User: What surface does this nanobody cover on its target, a fibronectin type-III domain-containing protein from an Acidobacteriota bacterium?

Target sequence: MSRVDQGKSGELLVKVTPVQRARHYEIRYGALGTGGTPATTFGSTAIASAQKAASVDNLTPGTTYTFQVRAYGKLGFTEWSNPVQRMCI

Starting nanobody: QVQLAESGGGLVQPGGSLRLSCSASGGSSNFYYVGWYRQAPGKQRELVASIFSVERDDTNYADSVKGRFTISRDNVEKRVYLEMNNLKPEDTAVYYCNASGDGADYWGQGTQVTVSS

A model of the two together, with the target as the first chain:
């Protein structure tokens, strides 16, 4: 499970819940459409550790983003997490 | 649209060697993850080897291939290789290249590797 907090304007901070034996984590995010319609395009980033929140910047204030995380380990990637939504300010 | 292409598969005798290559076309991509997977008939697809490049390269191998297979990356030619040595009949499978980055996840069409006398 992941938490998303507000950073500086245009920046959201993704706190990833550590998974035992994970080697890396991949975060994907997408802007919700007009009227809250599901995101259709996604950006992504990867982090080597869940100790610090991952910064996702260059986001549009006033836009709601959905975030998902998957862990990468010995056998490959886990499934994507349940989405978490946060409006960027 | 980015497409991945595998090459280097074929028929080889036990103990032999092959080198698989994965290349991307249809755009420029700096994928932070490339992995080789294989699927034998009637079995689930399994991770064979991967390279994750966030701050530095991190390679990962299935136990069944450690010491025999080596994954490597050529950033100049934008290719990823899988060197397969001391091949065994149980390595027979379709091998797929998988890449992740830039918000998308890509798979190649697969290349057949057959290890038989």
């Amino acid at each position: 499970m992941s938490r998303v907090d507000q950073g500086k304007s245009g920046e959201l901070l993704v706190k990833v819940t550590p998974v035992q034996r994970a080697r890396h984590y991949e975060i994907r995010y997408g802007a919700l459409g007009t009227g809250g319609t599901p995101a259709t395009t996604f950006g992504s980033t990867a982090i080597a550790s869940a100790q610090k929140a991952a910064s996702v910047d260059n986001l549009t204030p006033g836009t709601t983003y959905t975030f998902q995380v998957r862990a990468y380990g010995k056998l490959g990637f886990t499934e994507w997490s349940n989405p978490v939504q946060r409006m960027c300010i | 649209q980015v497409q991945l292409a595998e090459s280097g598969g074929g028929l080889v005798q036990p103990g032999g060697s092959l080198r698989l290559s994965c290349s991307a076309s249809g755009g420029s991509s700096n994928f932070y993850y490339v992995g080789w997977y294989r699927q034998a008939p009637g079995k689930q697809r399994e991770l064979v080897a991967s390279i994750f490049s966030v701050e530095r390269d991190d390679t990962n191998y299935a136990d069944s291939v450690k010491g025999r297979f080596t994954i490597s990356r050529d950033n100049v030619e934008k290719r990823v290789y899988l060197e397969m040595n001391n091949l065994k009949p149980e390595d027979t499978a379709v091998y797929y290249c998988n890449a992740s980055g830039d918000g998308a996840d890509y798979w190649g069409q697969g290349t057949q590797v057959t290890v038989s006398s």

Expert: It covers a face of strands and adjoining loops. The target offers an aromatic patch of H24, Y72 and F77, a strand stretch from G43 to A46, and charges at R23, E26, R70 and K74. Binder Y33 and F52 lie on the patch, while binder Y32 and the CDR3 loop meet the strand. Numbering is sequential along each chain, without an antibody scheme. All structures and outcomes here are computed, with each verdict resting on a predicted interface rather than an experiment.

User: Take that nanobody as the baseline. What happens with Y to W at position 33 and D to Q at position 105?

Expert: Computed binding goes down sharply. In the baseline, Y33 in CDR1 rests against target Y72 and F77, and D105 in CDR3 forms a salt bridge with target R70. The new design has no reliable pose. Tryptophan may crowd the patch and glutamine gives up the charge, but their effects cannot be separated.

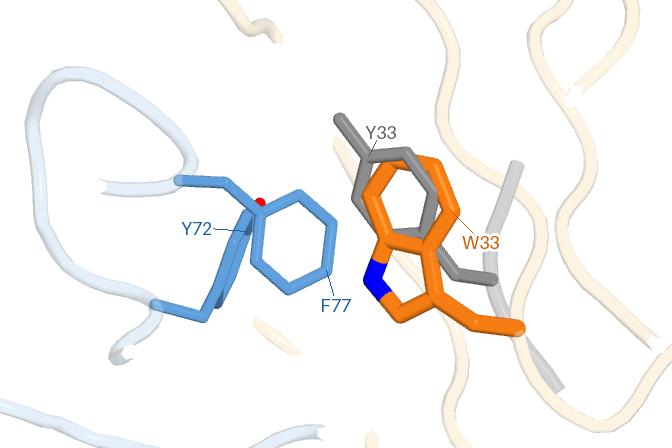
Y to W at position 33 is shown beside target Y72 and F77, with the old side chain gray, the new one orange and target residues blue. Only one of the repeated predictions is pictured each time, with dashes for its possible hydrogen bonds; a bond that most other predictions lack is treated as absent in the text.

User: What about Y to V at position 33 with G to Y at position 103?

Expert: This design comes out far behind in the prediction. Valine removes the ring facing target Y72 and F77, and tyrosine adds bulk where the CDR3 backbone hydrogen-bonds to target S44. Either might explain why the binder cannot be placed with confidence.

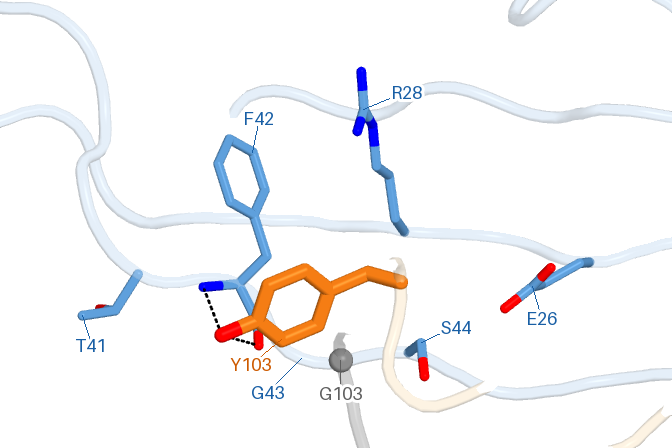
G to Y at position 103 appears with target residues including F42, G43 and S44.

User: And Y to W at position 32 with F to I at position 52?

Expert: The modelled interface deteriorates. Binder Y32 in CDR1 hydrogen-bonds to target E26 and S44 and lies along T45 and A46, while F52 in CDR2 touches target H24, A46, Y72 and F77. The new contacts are uncertain, though losing the tyrosine hydroxyl or swapping a flat ring for a branched chain could cost the fit.

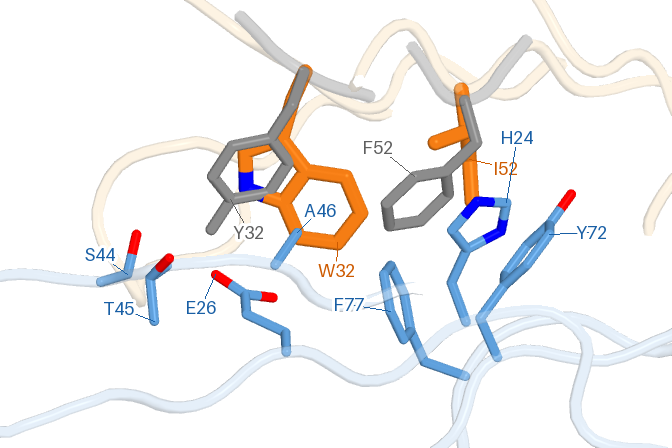
Y to W at position 32 and F to I at position 52 are drawn with target H24, E26, S44, Y72 and their neighbors.

User: How does Y to D at position 33 fare with V to T at position 54?

Expert: It falls far behind in the prediction, without a dependable pose. Aspartate puts a charge where a ring meets target Y72 and F77, and threonine adds polarity where V54 in CDR2 meets target H24 and A46. Burying these groups is probably costly.

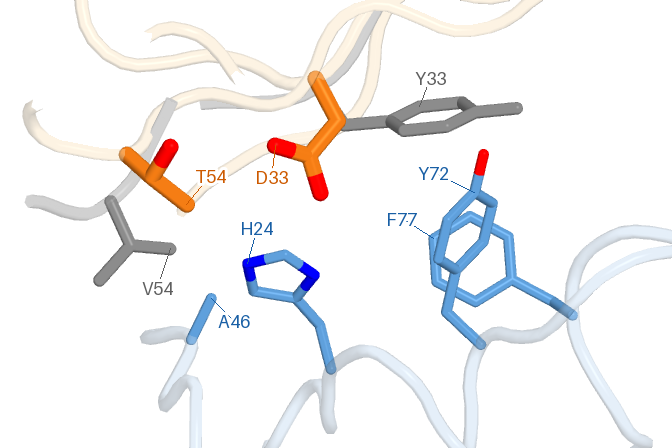
Y to D at position 33 and V to T at position 54 are laid onto the baseline pose near target H24, A46, Y72 and F77.

User: What about S to V at position 100 with D to Y at position 102?

Expert: Computed binding goes up, and this design becomes the baseline. In CDR3, V100 gives up serine's hydrogen bond to target E26 and only grazes E26 and R70. Binder D102 just brushes target F42 and S44, whereas Y102 makes a backbone hydrogen bond to S44. Elsewhere, binder D58 gains a hydrogen bond to target H24, and binder F52 loses contact with target A46. The loop may sit better along the strand, though neither mutation can be credited alone.

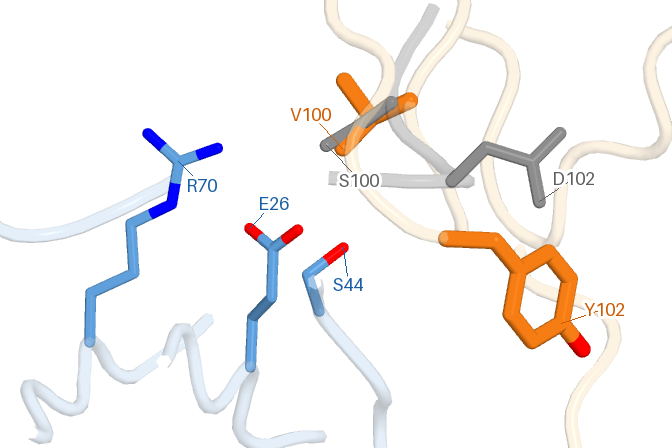
S to V at position 100 and D to Y at position 102 appear with target E26, S44 and R70.

User: And Y to F at position 33 with D to E at position 105?

Expert: The modelled interface improves, so both mutations join the baseline. F33 keeps the packing against target Y72 and F77, suggesting that the hydroxyl is dispensable. E105 keeps the salt bridge to target R70 with a longer side chain. Binder F52 also regains target A46, but such similar contacts do not clearly explain the gain.

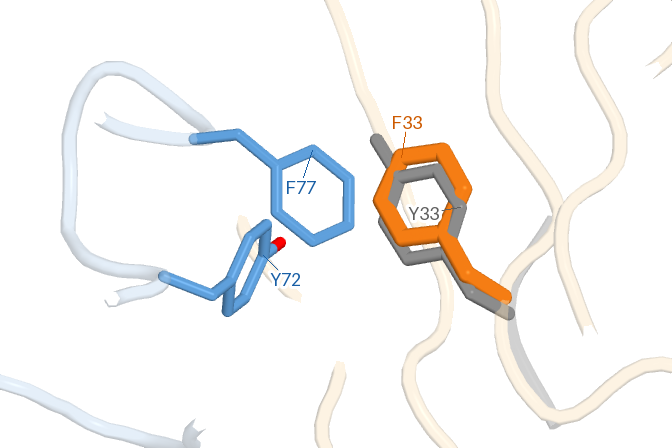
Y to F at position 33 is shown with target Y72 and F77.

User: What follows from F to M at position 52 and D to S at position 58?

Expert: Computed binding drops steeply, and the pose becomes uncertain. D58 in CDR2 pairs with target R23 and leans on H24, and serine cannot supply its charge. Methionine also replaces a ring on the aromatic patch, so this design alone cannot assign the loss.

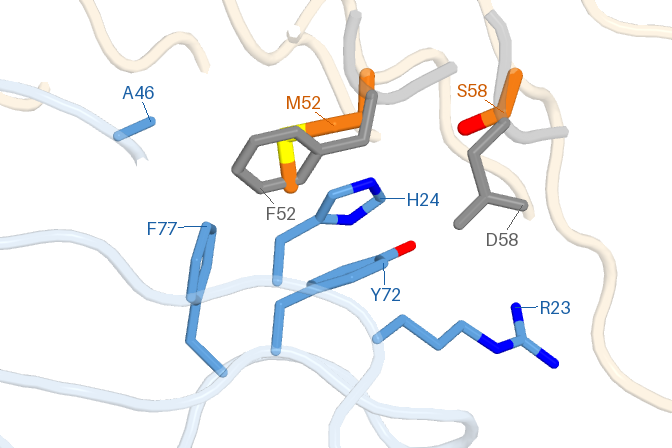
F to M at position 52 and D to S at position 58 appear with target R23, H24, A46, Y72 and F77.

User: How about D to I at position 58 with G to R at position 101?

Expert: The prediction puts it far behind, with no trustworthy placement. Isoleucine cannot form the salt bridge to target R23. Arginine replaces a CDR3 glycine that scarcely reaches target S44, and might restrict the loop's shape.

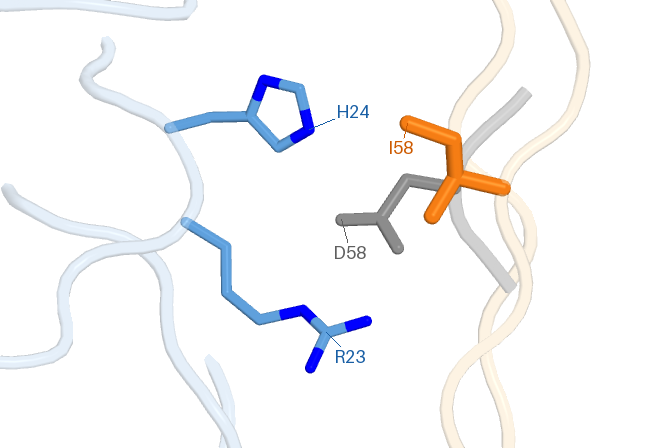
D to I at position 58 is overlaid on the baseline pose beside target R23 and H24.

User: What do F to L at position 33 and Y to W at position 102 do?

Expert: The modelled interface deteriorates greatly, leaving the new contacts unresolved. Leucine is hydrophobic but lacks the flat face that may suit target Y72 and F77. Binder Y102 meets target S44 through a backbone hydrogen bond, which tryptophan could in principle keep.

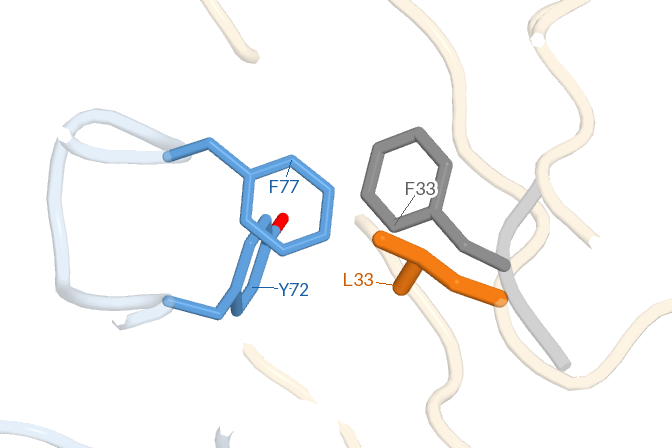
F to L at position 33 is drawn beside target Y72 and F77.

User: And D to W at position 58 with G to I at position 103?

Expert: Computed binding goes far down, and no convincing pose emerges. Tryptophan puts neutral bulk in place of the charge facing target R23. Branched isoleucine may distort the backbone that bonds to target S44.

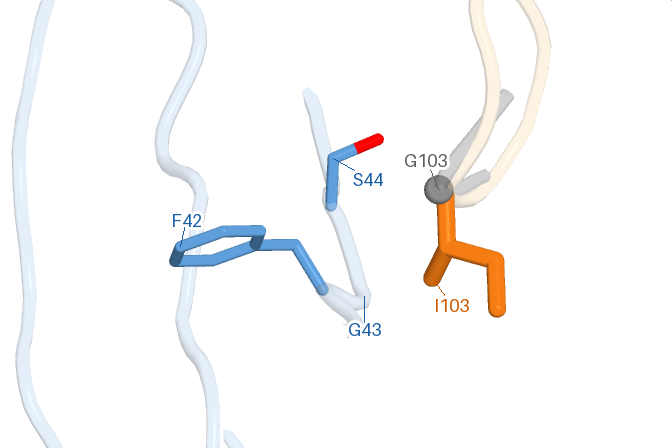
G to I at position 103 is laid onto the baseline pose near target F42, G43 and S44.

User: What about F to M at position 52 with V to Y at position 100?

Expert: This design trails by a wide margin in the prediction, and its placement is unclear. Methionine changes the packing available to the target's aromatic patch. V100 only skims target E26 and R70, but that need not mean there is room for tyrosine.

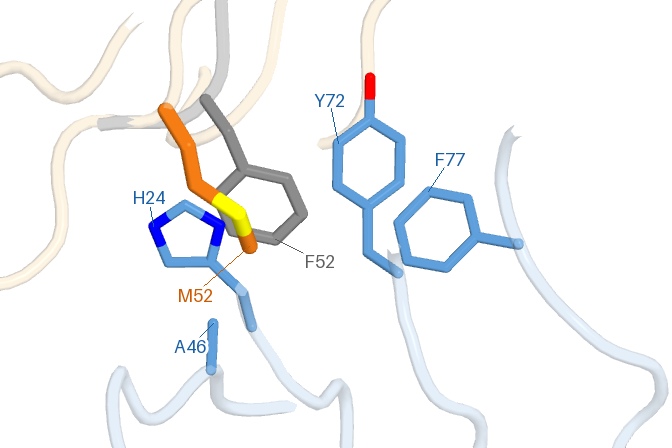
F to M at position 52 appears with target H24, A46, Y72 and F77.

User: How does D to Y at position 58 do with G to I at position 103?

Expert: The modelled interface deteriorates badly, with no settled pose. Like tryptophan, tyrosine offers target R23 no opposite charge, and the glycine beside target S44 is again replaced. Because both designs carry I103, neither isolates the effect of a ring at position 58.

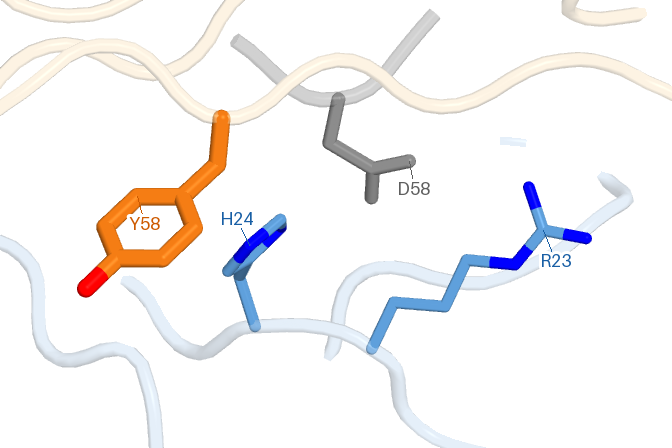
D to Y at position 58 is shown with target R23 and H24.

User: And S to P at position 50 with G to T at position 101?

Expert: Computed binding falls heavily, and the binder's position is in doubt. S50 in CDR2 hydrogen-bonds to target Y72, while binder G101 lightly touches target S44. Proline removes the hydroxyl, and both mutations restrict the backbone, which may disturb the binding surface.

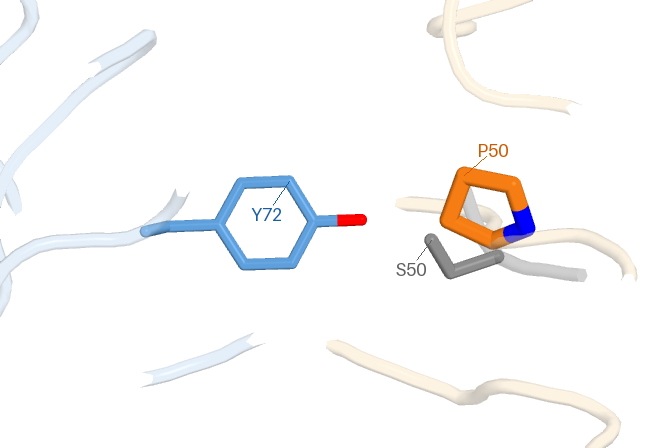
S to P at position 50 is drawn with target Y72.

User: What happens with F to Q at position 33 and Y to W at position 102?

Expert: It comes out far behind in the prediction. Q33 still contacts target Y72 and F77 and adds a hydrogen bond to target H24, while W102 retains the backbone bond to target S44. However, binder Y32 loses its hydrogen bond to target S44 and its packing on T45, and binder F52 loses target Y72. A new hydrogen bond apparently does not offset a poorer fit nearby.

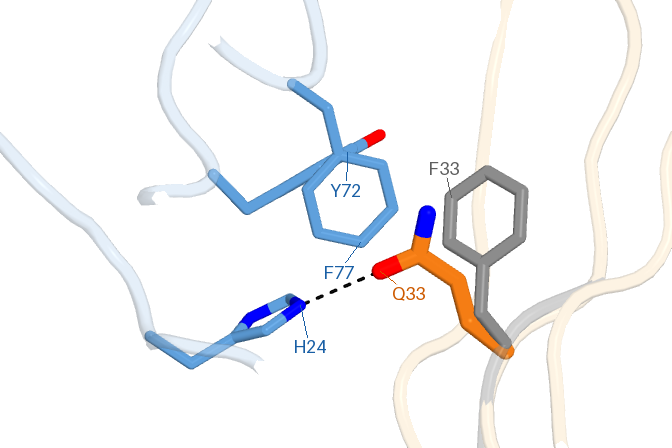
F to Q at position 33 appears with target H24, Y72 and F77.

User: How about Y to I at position 32 with F to D at position 52?

Expert: The modelled interface deteriorates severely, with no credible pose. Isoleucine's side chain cannot hydrogen-bond to target E26 and S44 as tyrosine does, and aspartate brings a charge to the aromatic patch. Both are plausible costs.

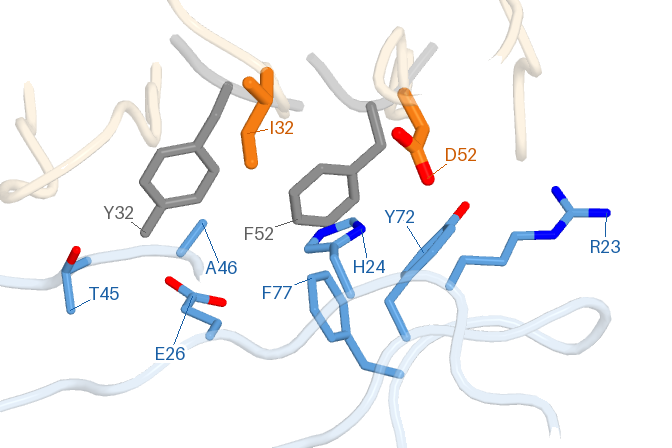
Y to I at position 32 and F to D at position 52 are shown with target residues including H24, E26, Y72 and F77.

User: And S to G at position 50 with F to M at position 52?

Expert: This design comes out ahead in the prediction and becomes the baseline. G50 loses the hydrogen bond to target Y72 and hardly contacts it. M52 keeps target H24, Y72 and F77 but not A46, and binder N60 stops packing against target K74. These losses do not explain the gain. Glycine may give flexible methionine room to settle, or the earlier M52 designs may suffer from their partner mutations.

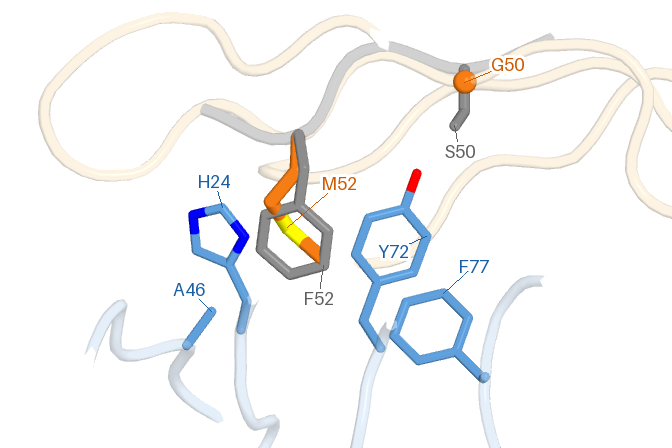
S to G at position 50 and F to M at position 52 appear with target H24, A46, Y72 and F77.

User: What about F to I at position 33 with D to G at position 58?

Expert: Computed binding goes down a long way, and the pose is unreliable. The design removes both the ring against target Y72 and F77 and the charge paired with target R23, and either could be responsible.

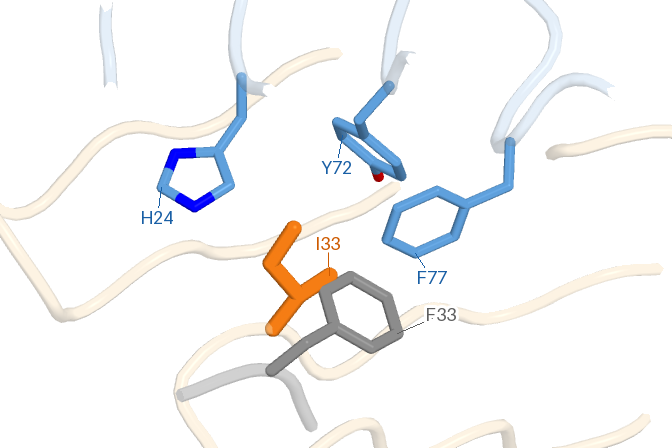
F to I at position 33 is drawn with target H24, Y72 and F77.

User: Which design is best overall?

Expert: The one carrying F33, G50, M52, V100, Y102 and E105. It is far ahead of the start in the prediction, and its modelled interface is moderately confident.

Its sequence: QVQLAESGGGLVQPGGSLRLSCSASGGSSNFYFVGWYRQAPGKQRELVAGIMSVERDDTNYADSVKGRFTISRDNVEKRVYLEMNNLKPEDTAVYYCNAVGYGAEYWGQGTQVTVSS

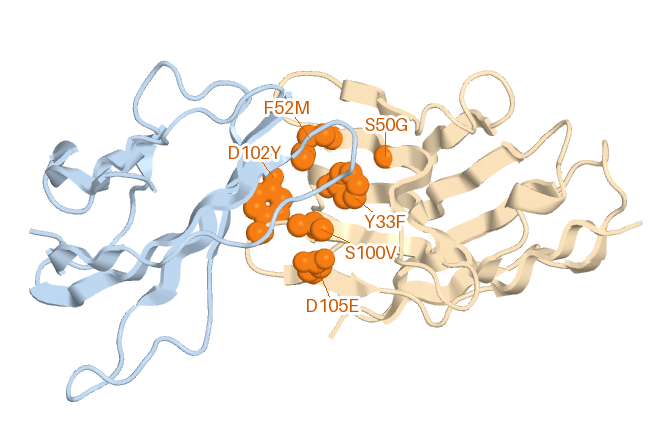
The whole complex shows the target in pale blue and the binder in pale orange, with side chains that differ from the start as orange spheres.

User: What does this target want from a binder?

Expert: The predictions favor hydrophobic cover for target H24, Y72 and F77, supplied by phenylalanine at binder position 33, valine at 54, and phenylalanine at 52 or methionine alongside G50. Along the strand, they favor binder Y32 bonding to target E26 and S44, a compact V100, and backbone bonds from Y102 and G103 to target S44.

Around these, acidic binder residues 58, 105 and 63 pair with target R23, R70 and K74, respectively. Framework L47 covers target L75, and framework N60 and Y61 hydrogen-bond to the target's Y72 to K74 stretch, though no mutation tests the framework.

The predictions argue against replacing Y32, D58 or the glycines at 101 and 103, against proline at 50 or aspartate at 52, and against tryptophan, aliphatic or small polar side chains at 33. Since the mutations all come in pairs, each preference remains an inference.